Side-chain preferences of a nanobody modelled against an Aquificae glutaredoxin family protein

The target is a glutaredoxin family protein from Aquificae, with the sequence: MKEVKVISAVNCANCEALFQLVKDAVKNFGLNAKVEKVVDFKEVAKCGVLTTPILVVDGKVKHAGKPLPTLDQLKELIEE

The starting binder is a nanobody (VHH) of 125 residues: AVQLQASGGGFVQPGGSLRLSCAASGFTDSIFIMGWFRQAPGKEREFVSAISIRSGRTYYADSVKGRFTISRDNSKNTVYLQMNSLRAEDTATYYCAAMVRVLDSYGLDSQQFYWGQGTQVTVSS

The two are predicted to dock like this:
């Protein structure tokens, strides 16, 4: 089971959008993944990236910021 | 855009102290956190310390707790990093950063780091 986190410093519209896209990708493609939304500046700082929202899969940063990944890209990023 | 000017780096022996300063200018109204990251050669940039502009709450990486102190001067949008008991492993380029709330063309928000040019801190005997 993949552990998927969507991370931001404060809640934001693009942060919520990525979280919903990830949930949609997991459902649409039947991915074996657990999805969590994390709103915490210290967690952002640990990722070492320049923008939010951040996609982390099994502890590895897979995406940060805009533009947000498509559903197909999310499938690939989560399954890698 | 936000511009950040960092200063105060230098060469110091182990056990010494330095004080870094970072002044923000430009569209500073959207800054909600300011802080410091560092990067040693061949390593990833890592978090050092930050302060919330509104609340004054401070954050520190475990490796610097008790040795470094972050503070601010809100009237000038300036933060300071007092670095005491410096060690060789503190050698790095130190980058001031500000986290800013930004809006896209559809009015949807996210967060963006803005970075200053680095200031070199070298701790060596």
């Amino acid at each position: 089971m993949k552990e998927v986190k969507v991370i931001s410093a404060v809640n934001c519209a693009n942060c919520e959008a990525l979280f919903q896209l990830v949930k949609d990708a997991v459902k649409n493609f039947g991915l074996n993944a657990k999805v969590e939304k994390v709103v915490d500046f210290k967690e952002v700082a640990k990722c070492g990236v320049l923008t939010t929202p951040i996609l982390v899969v099994d502890g590895k940063v897979k995406h940060a910021g805009k533009p947000l990944p498509t559903l197909d890209q999310l499938k690939e990023l989560i399954e890698e | 855009a936000v511009q950040l000017q960092a200063s105060g780096g230098g060469f110091v022996q182990p056990g010494g102290s330095l004080r870094l300063s970072c002044a923000a200018s430009g569209f500073t109204d959207s800054i909600f956190i300011m802080g410091w990251f560092r990067q040693a050669p061949g390593k990833e940039r890592e978090f050092v310390s930050a302060i919330s502009i509104r609340s004054g709450r401070t954050y520190y990486a475990d490796s610097v707790k008790g040795r470094f102190t972050i503070s601010r001067d809100n009237s000038k949008n300036t933060v300071y990093l007092q670095m005491n008991s410096l060690r060789a492993e503190d050698t790095a380029t130190y980058y001031c950063a500000a986290m800013v709330r930004v809006l896209d063309s559809y009015g949807l928000d996210s967060q963006q780091f803005y970075w200053g040019q680095g200031t070199q801190v070298t701790v060596s005997s």

The site on the target combines helices and loops. The loop from Ala9 to Cys12 leads into a helix bearing Ala13 and Asn14, another helix presents Phe41, Lys42, Val44 and Ala45, and further loops supply Val49 to Pro53 and Lys66. In the starting design, residues from all three of the binder's complementarity-determining regions (CDRs) and its framework gather around target Phe41, while CDR3 also runs along the target's loops. Numbering is sequential along each chain and follows no antibody scheme.

All structures and outcomes here are computational predictions, with no laboratory measurement behind them. Each variant is made from, and compared with, the best design so far, called the reference.

The edit Y59L weakens the modelled interaction. In the reference, Tyr59 of CDR2 rests against target Phe41. Leucine keeps the position hydrophobic but gives up the aromatic ring, which may matter with the side chains that surround Phe41 in this design. The variant cannot be placed reliably on the target, so no new contacts are available to test that reading. The starting design remains the reference.

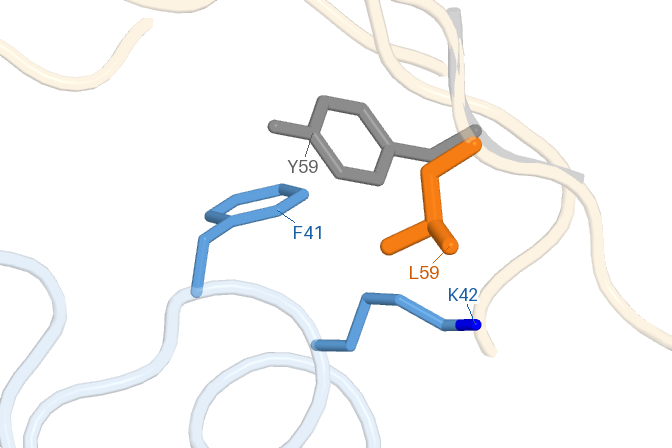
Y59L, overlaid on the earlier design's pose near target Phe41 and Lys42, with the old side chain in gray, the new one in orange and target residues in blue. Each close-up shows one of several predicted models, with close polar atoms joined by dashes; the text goes by what most predictions agree on, which may be fewer bonds.

With M99G+D104Q, computed binding goes down sharply. Both positions are in CDR3, where Met99 lies against target Ala9 and Phe41, and Asp104 forms a hydrogen bond to target Asn14 and a salt bridge with Lys66. Glycine removes a hydrophobic side chain, and glutamine removes the charge needed for the bridge. Either loss could be responsible, and the modelled complex is too uncertain to distinguish them.

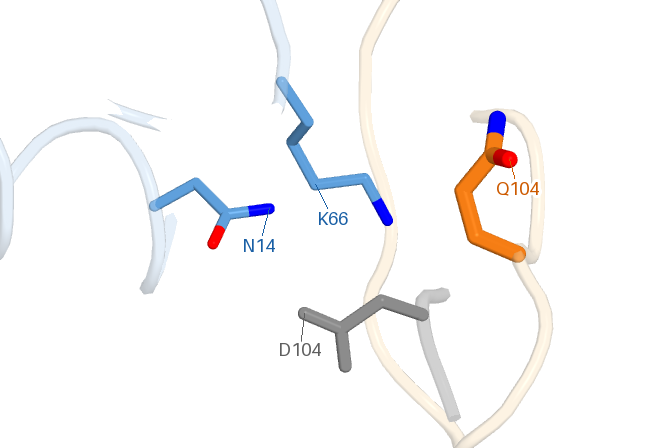
D104Q beside target Asn14 and Lys66.

The variant D109E+Q112Y is less likely to bind, by the model. Asp109 of CDR3 sits against target Cys12 and hydrogen bonds to the backbone of Ala13, while its own backbone bonds to Asn14. Binder Gln112 only grazes target Leu50 and Thr51. Glutamate keeps the charge but may overreach by a carbon, and tyrosine adds bulk. No dependable pose emerges, and the effect cannot be assigned to either edit.

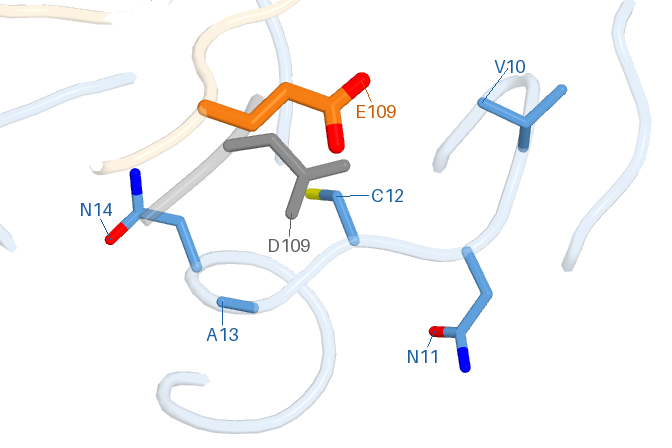
D109E beside the target stretch from Val10 to Asn14.

I33Y leaves predicted binding about the same. This CDR1 position contacts target Phe41 as either isoleucine or tyrosine, and elsewhere the framework residue Phe37 loses its contact with target Ala45. The larger ring seems to be accommodated without net benefit in this setting, so the reference keeps Ile33.

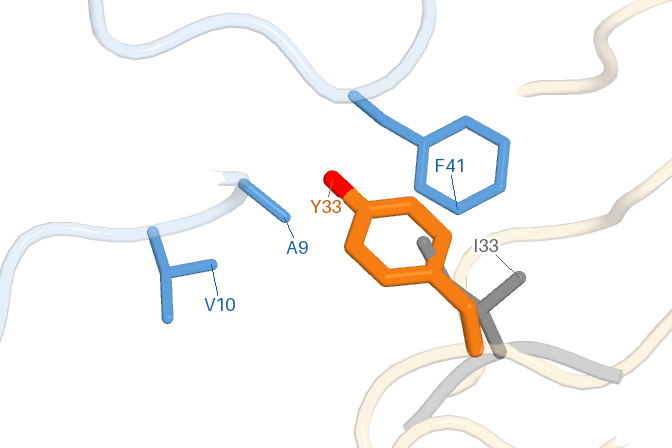
I33Y with target Ala9, Val10 and Phe41.

D109K is predicted to destabilize the complex. A short carboxylate is well suited to accepting a hydrogen bond from a backbone amide at the start of a helix, where target Ala13 lies. Lysine is long and positive and cannot accept that bond. This is a plausible cause, although the model does not settle on a pose for the variant.

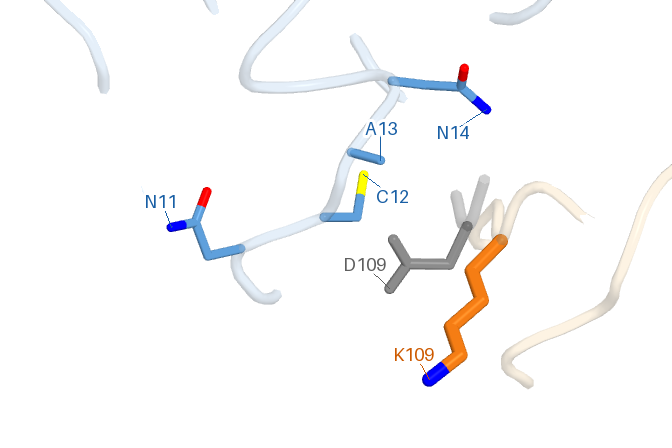
D109K near target Asn11, Cys12, Ala13 and Asn14.

Under D109M, predicted binding is also reduced, again with no trustworthy placement. Methionine could in principle lie against target Cys12, but it is a poor substitute for the aspartate's polar contact with Ala13. Because a neutral replacement also does worse, the positive charge of lysine is unlikely to be the whole explanation. Asp109 stays.

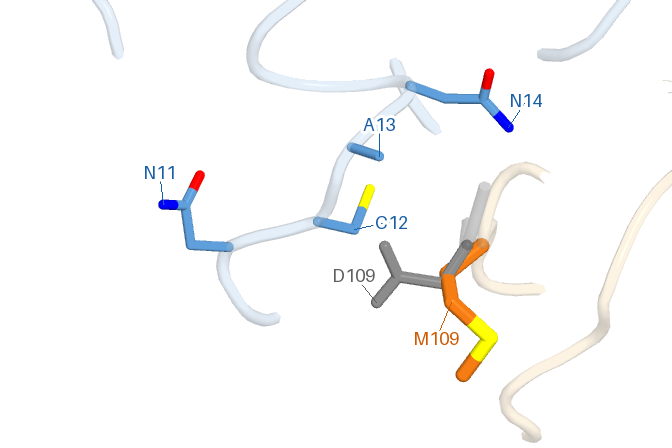
D109M near target Cys12, Ala13 and Asn14.

S110Y makes the modelled interaction stronger. Ser110 of CDR3 has only glancing contact with target Cys12, Asn14 and Thr52, whereas tyrosine reaches target Lys66 and lies against it. Binder Asp104, already the salt-bridge partner of that lysine, now packs against it too. An aromatic face suits the aliphatic stem of lysine and may help hold its charged tip near the aspartate. This variant becomes the reference.

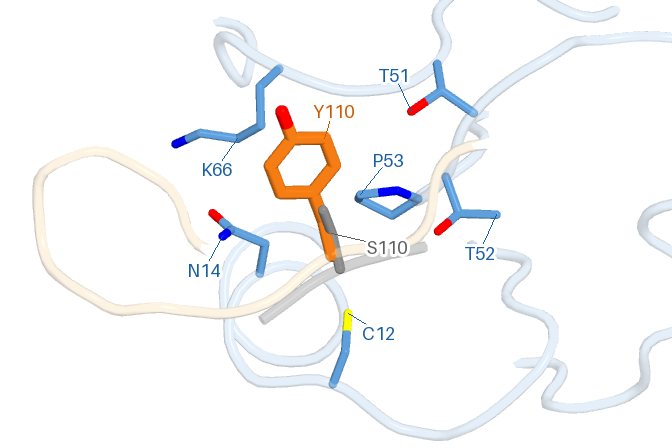
S110Y among target Cys12, Asn14, Thr52 and Lys66.

Computed binding goes down with Q111M. In the reference, Gln111 of CDR3 hydrogen bonds through its side chain to the backbone of target Ala9 and Val10, and to Thr52. Methionine preserves the packing against Val10 and Thr52 and the bonds made by the binder's backbone, but loses those made by the side chain. Since the two residues are similar in size, the amide appears to be what matters, and Gln111 is retained.

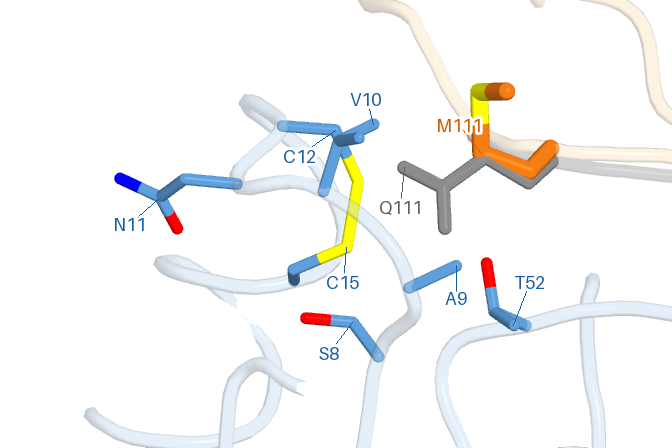
Q111M with target Ala9, Val10, Cys12 and Thr52.

D109R+Y110R is predicted to destabilize the complex severely. It removes both the aspartate that bonds to target Ala13 and the ring that covers target Lys66, and it introduces positive charge near that lysine. Lost contacts and repulsion could each contribute, but the variant has no reliable pose and the edits are not separated.

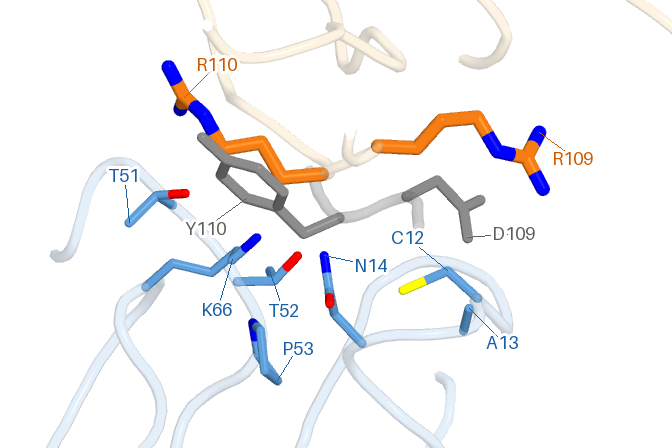
D109R+Y110R with target Cys12, Ala13, Asn14 and Lys66.

Y110G greatly reduces predicted binding. Glycine has no side chain to set against target Lys66, and the model can no longer position the nanobody with confidence. The starting design has a defined pose with only serine here, so the missing ring may not be the sole cause. Glycine may also loosen a stretch of CDR3 in which both neighbours bond to the target through their backbones.

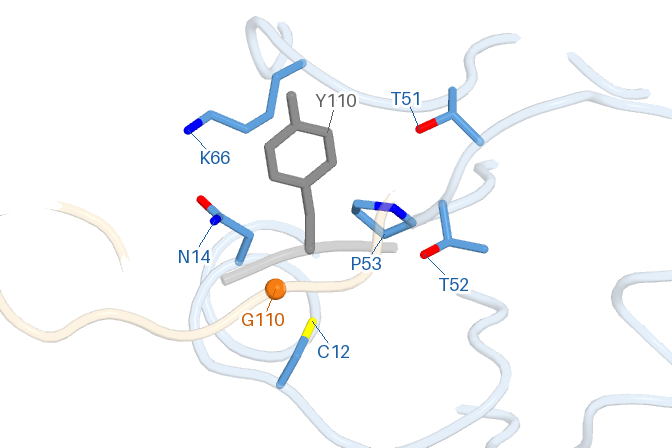
Y110G near target Asn14, Thr52, Pro53 and Lys66.

The modelled interaction gets much weaker with Q111D. Aspartate retains the contacts with target Thr51 and Thr52, but loses the hydrogen bonds to the backbone of Ala9 and Val10 along with the packing against Val10. It is shorter than glutamine and, when charged, cannot donate a hydrogen bond. Taken with the methionine variant, this suggests that the position needs both the reach and the amide of glutamine.

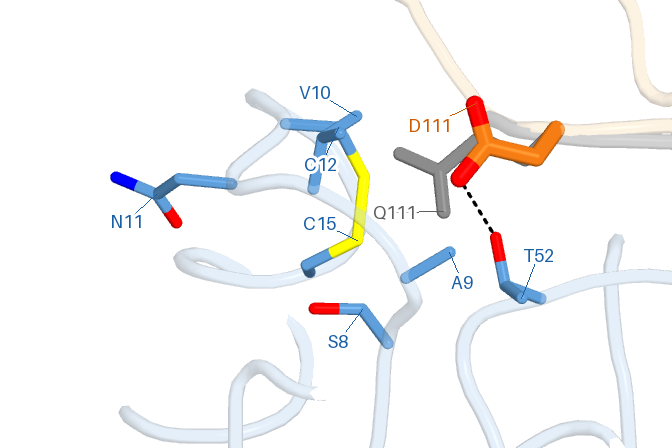
Q111D with target Ala9, Val10 and Thr52.

Q112G leaves the nanobody far less likely to bind, by the model. Although marginal in the starting design, Gln112 in the present reference hydrogen bonds to target Thr51 and the backbone of Leu50. Glycine merely brushes those residues. The losses extend along CDR3, as Asp104 gives up its bond to target Asn14 and Leu108 loses its contacts with target Ala13 and Asn14. Gln112 may therefore help seat the loop as a whole, and it is kept.

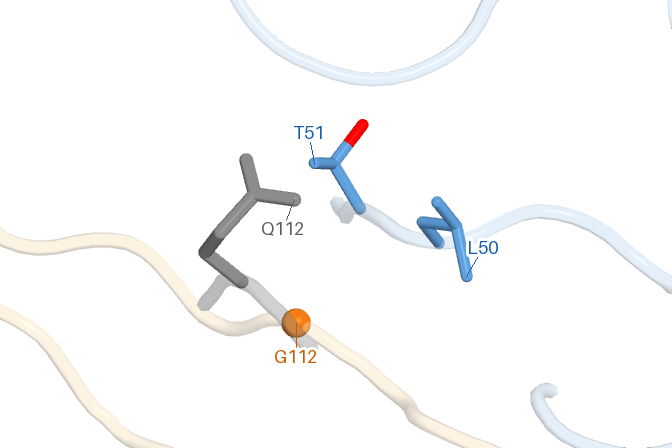
Q112G beside target Leu50 and Thr51.

With F32Y, computed binding is essentially unchanged. Either ring at this CDR1 position rests on target Val10, and the added hydroxyl finds no hydrogen-bonding partner on the target. The reference is still the starting design with S110Y alone.

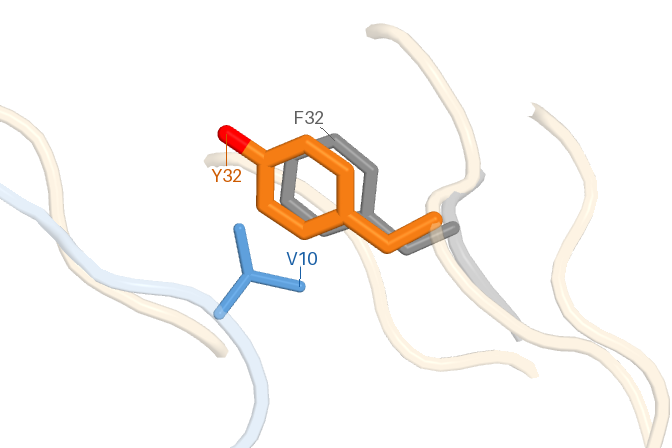
F32Y beside target Val10.

I33Y+M99L greatly improves predicted binding. Binder Tyr33 contacts target Ala9 as well as Phe41, while Leu99 keeps the contact with Phe41 but gives up the one that methionine makes with Ala9. One interpretation is that the shorter, branched leucine leaves room for the ring, so that the pair fits better around Phe41. I33Y alone is neutral in an earlier background and M99L is not examined alone, so the gain could come from leucine or from the combination. Both edits pass into the reference.

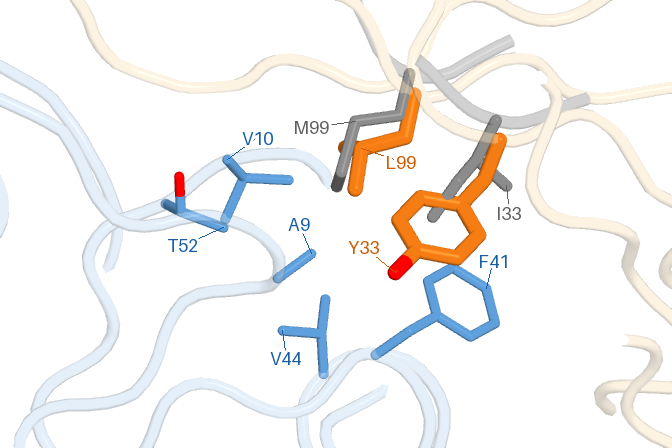
I33Y+M99L with target Ala9, Val10, Phe41 and Val44.

Y33V weakens the modelled interaction. Valine still touches target Phe41 but does not reach Ala9. With leucine at binder position 99, a small residue at position 33 probably leaves this part of the interface less well filled. Tyr33 is retained.

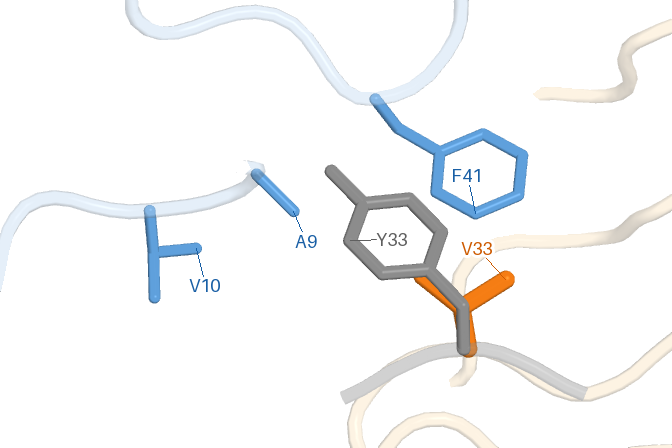
Y33V with target Ala9, Val10 and Phe41.

Y59L, applied to the present reference, is predicted to stabilize the complex. Leucine contacts target Phe41 and Lys42, just as Tyr59 does in this background. Elsewhere, framework Phe47 gains a contact with target Lys42, and binder Tyr33 loses its contact with Ala9, which therefore seems dispensable. The same edit is unfavorable in the starting design, so its effect depends on one or more of the edits adopted since. A small resettling around Phe41 is possible, but the contacts do not clearly explain the reversal. Leu59 is carried forward.

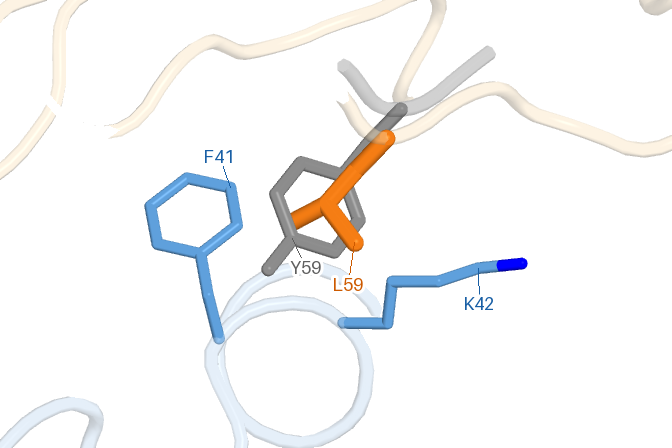
Y59L beside target Phe41 and Lys42.

When Y110G is made in this new reference, computed binding again falls steeply. The ring that lies against target Lys66 is removed, and the pose becomes uncertain. The changes around target Phe41 evidently do not compensate for glycine in this part of CDR3, and Tyr110 stays.

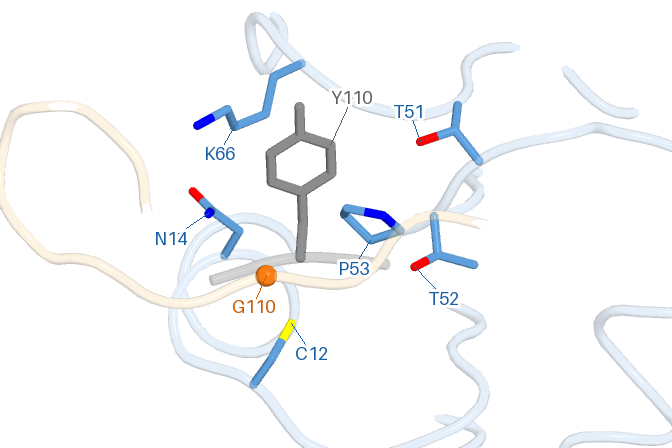
Y110G among target Cys12, Asn14, Thr52 and Lys66.

The best design overall carries I33Y+Y59L+M99L+S110Y. Its interface is modelled with confidence, and its predicted binding is much stronger than that of the starting design. Its sequence is: AVQLQASGGGFVQPGGSLRLSCAASGFTDSIFYMGWFRQAPGKEREFVSAISIRSGRTLYADSVKGRFTISRDNSKNTVYLQMNSLRAEDTATYYCAALVRVLDSYGLDYQQFYWGQGTQVTVSS

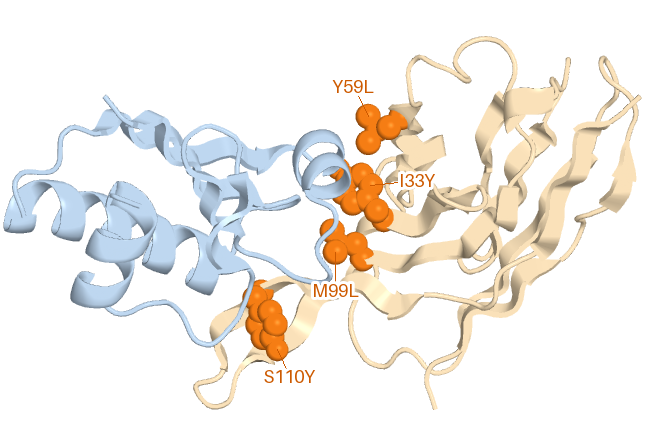
The whole final complex, with the target in pale blue, the binder in pale orange and the side chains that differ from the start as orange spheres.

The predictions favor a binder that surrounds target Phe41 with well-fitted hydrophobic side chains. Tyr33, Leu59 and Leu99 do this together with Phe47, Ala50 and Phe113. These choices are best judged in combination: tyrosine is preferred to valine at position 33 alongside Leu99, and leucine at position 59 helps in the edited background but harms the starting one. At binder position 32, phenylalanine and tyrosine serve about equally against target Val10.

Along CDR3, the predictions favor specific polar groups and an aromatic ring. They call for aspartate at position 109 against the backbone of target Ala13, glutamine at 111 spanning target Ala9, Val10 and Thr52, and glutamine at 112 beside target Leu50 and Thr51. Target Lys66 is best met by tyrosine at 110, accompanied by the salt bridge from Asp104, whose separate contribution is untested. By the model, the changes to avoid are long side chains in place of Asp109, a nonpolar or shorter acidic residue in place of Gln111, glycine at 110 or 112, and the combined removal of the hydrophobic side chain at 99 and the negative charge at 104.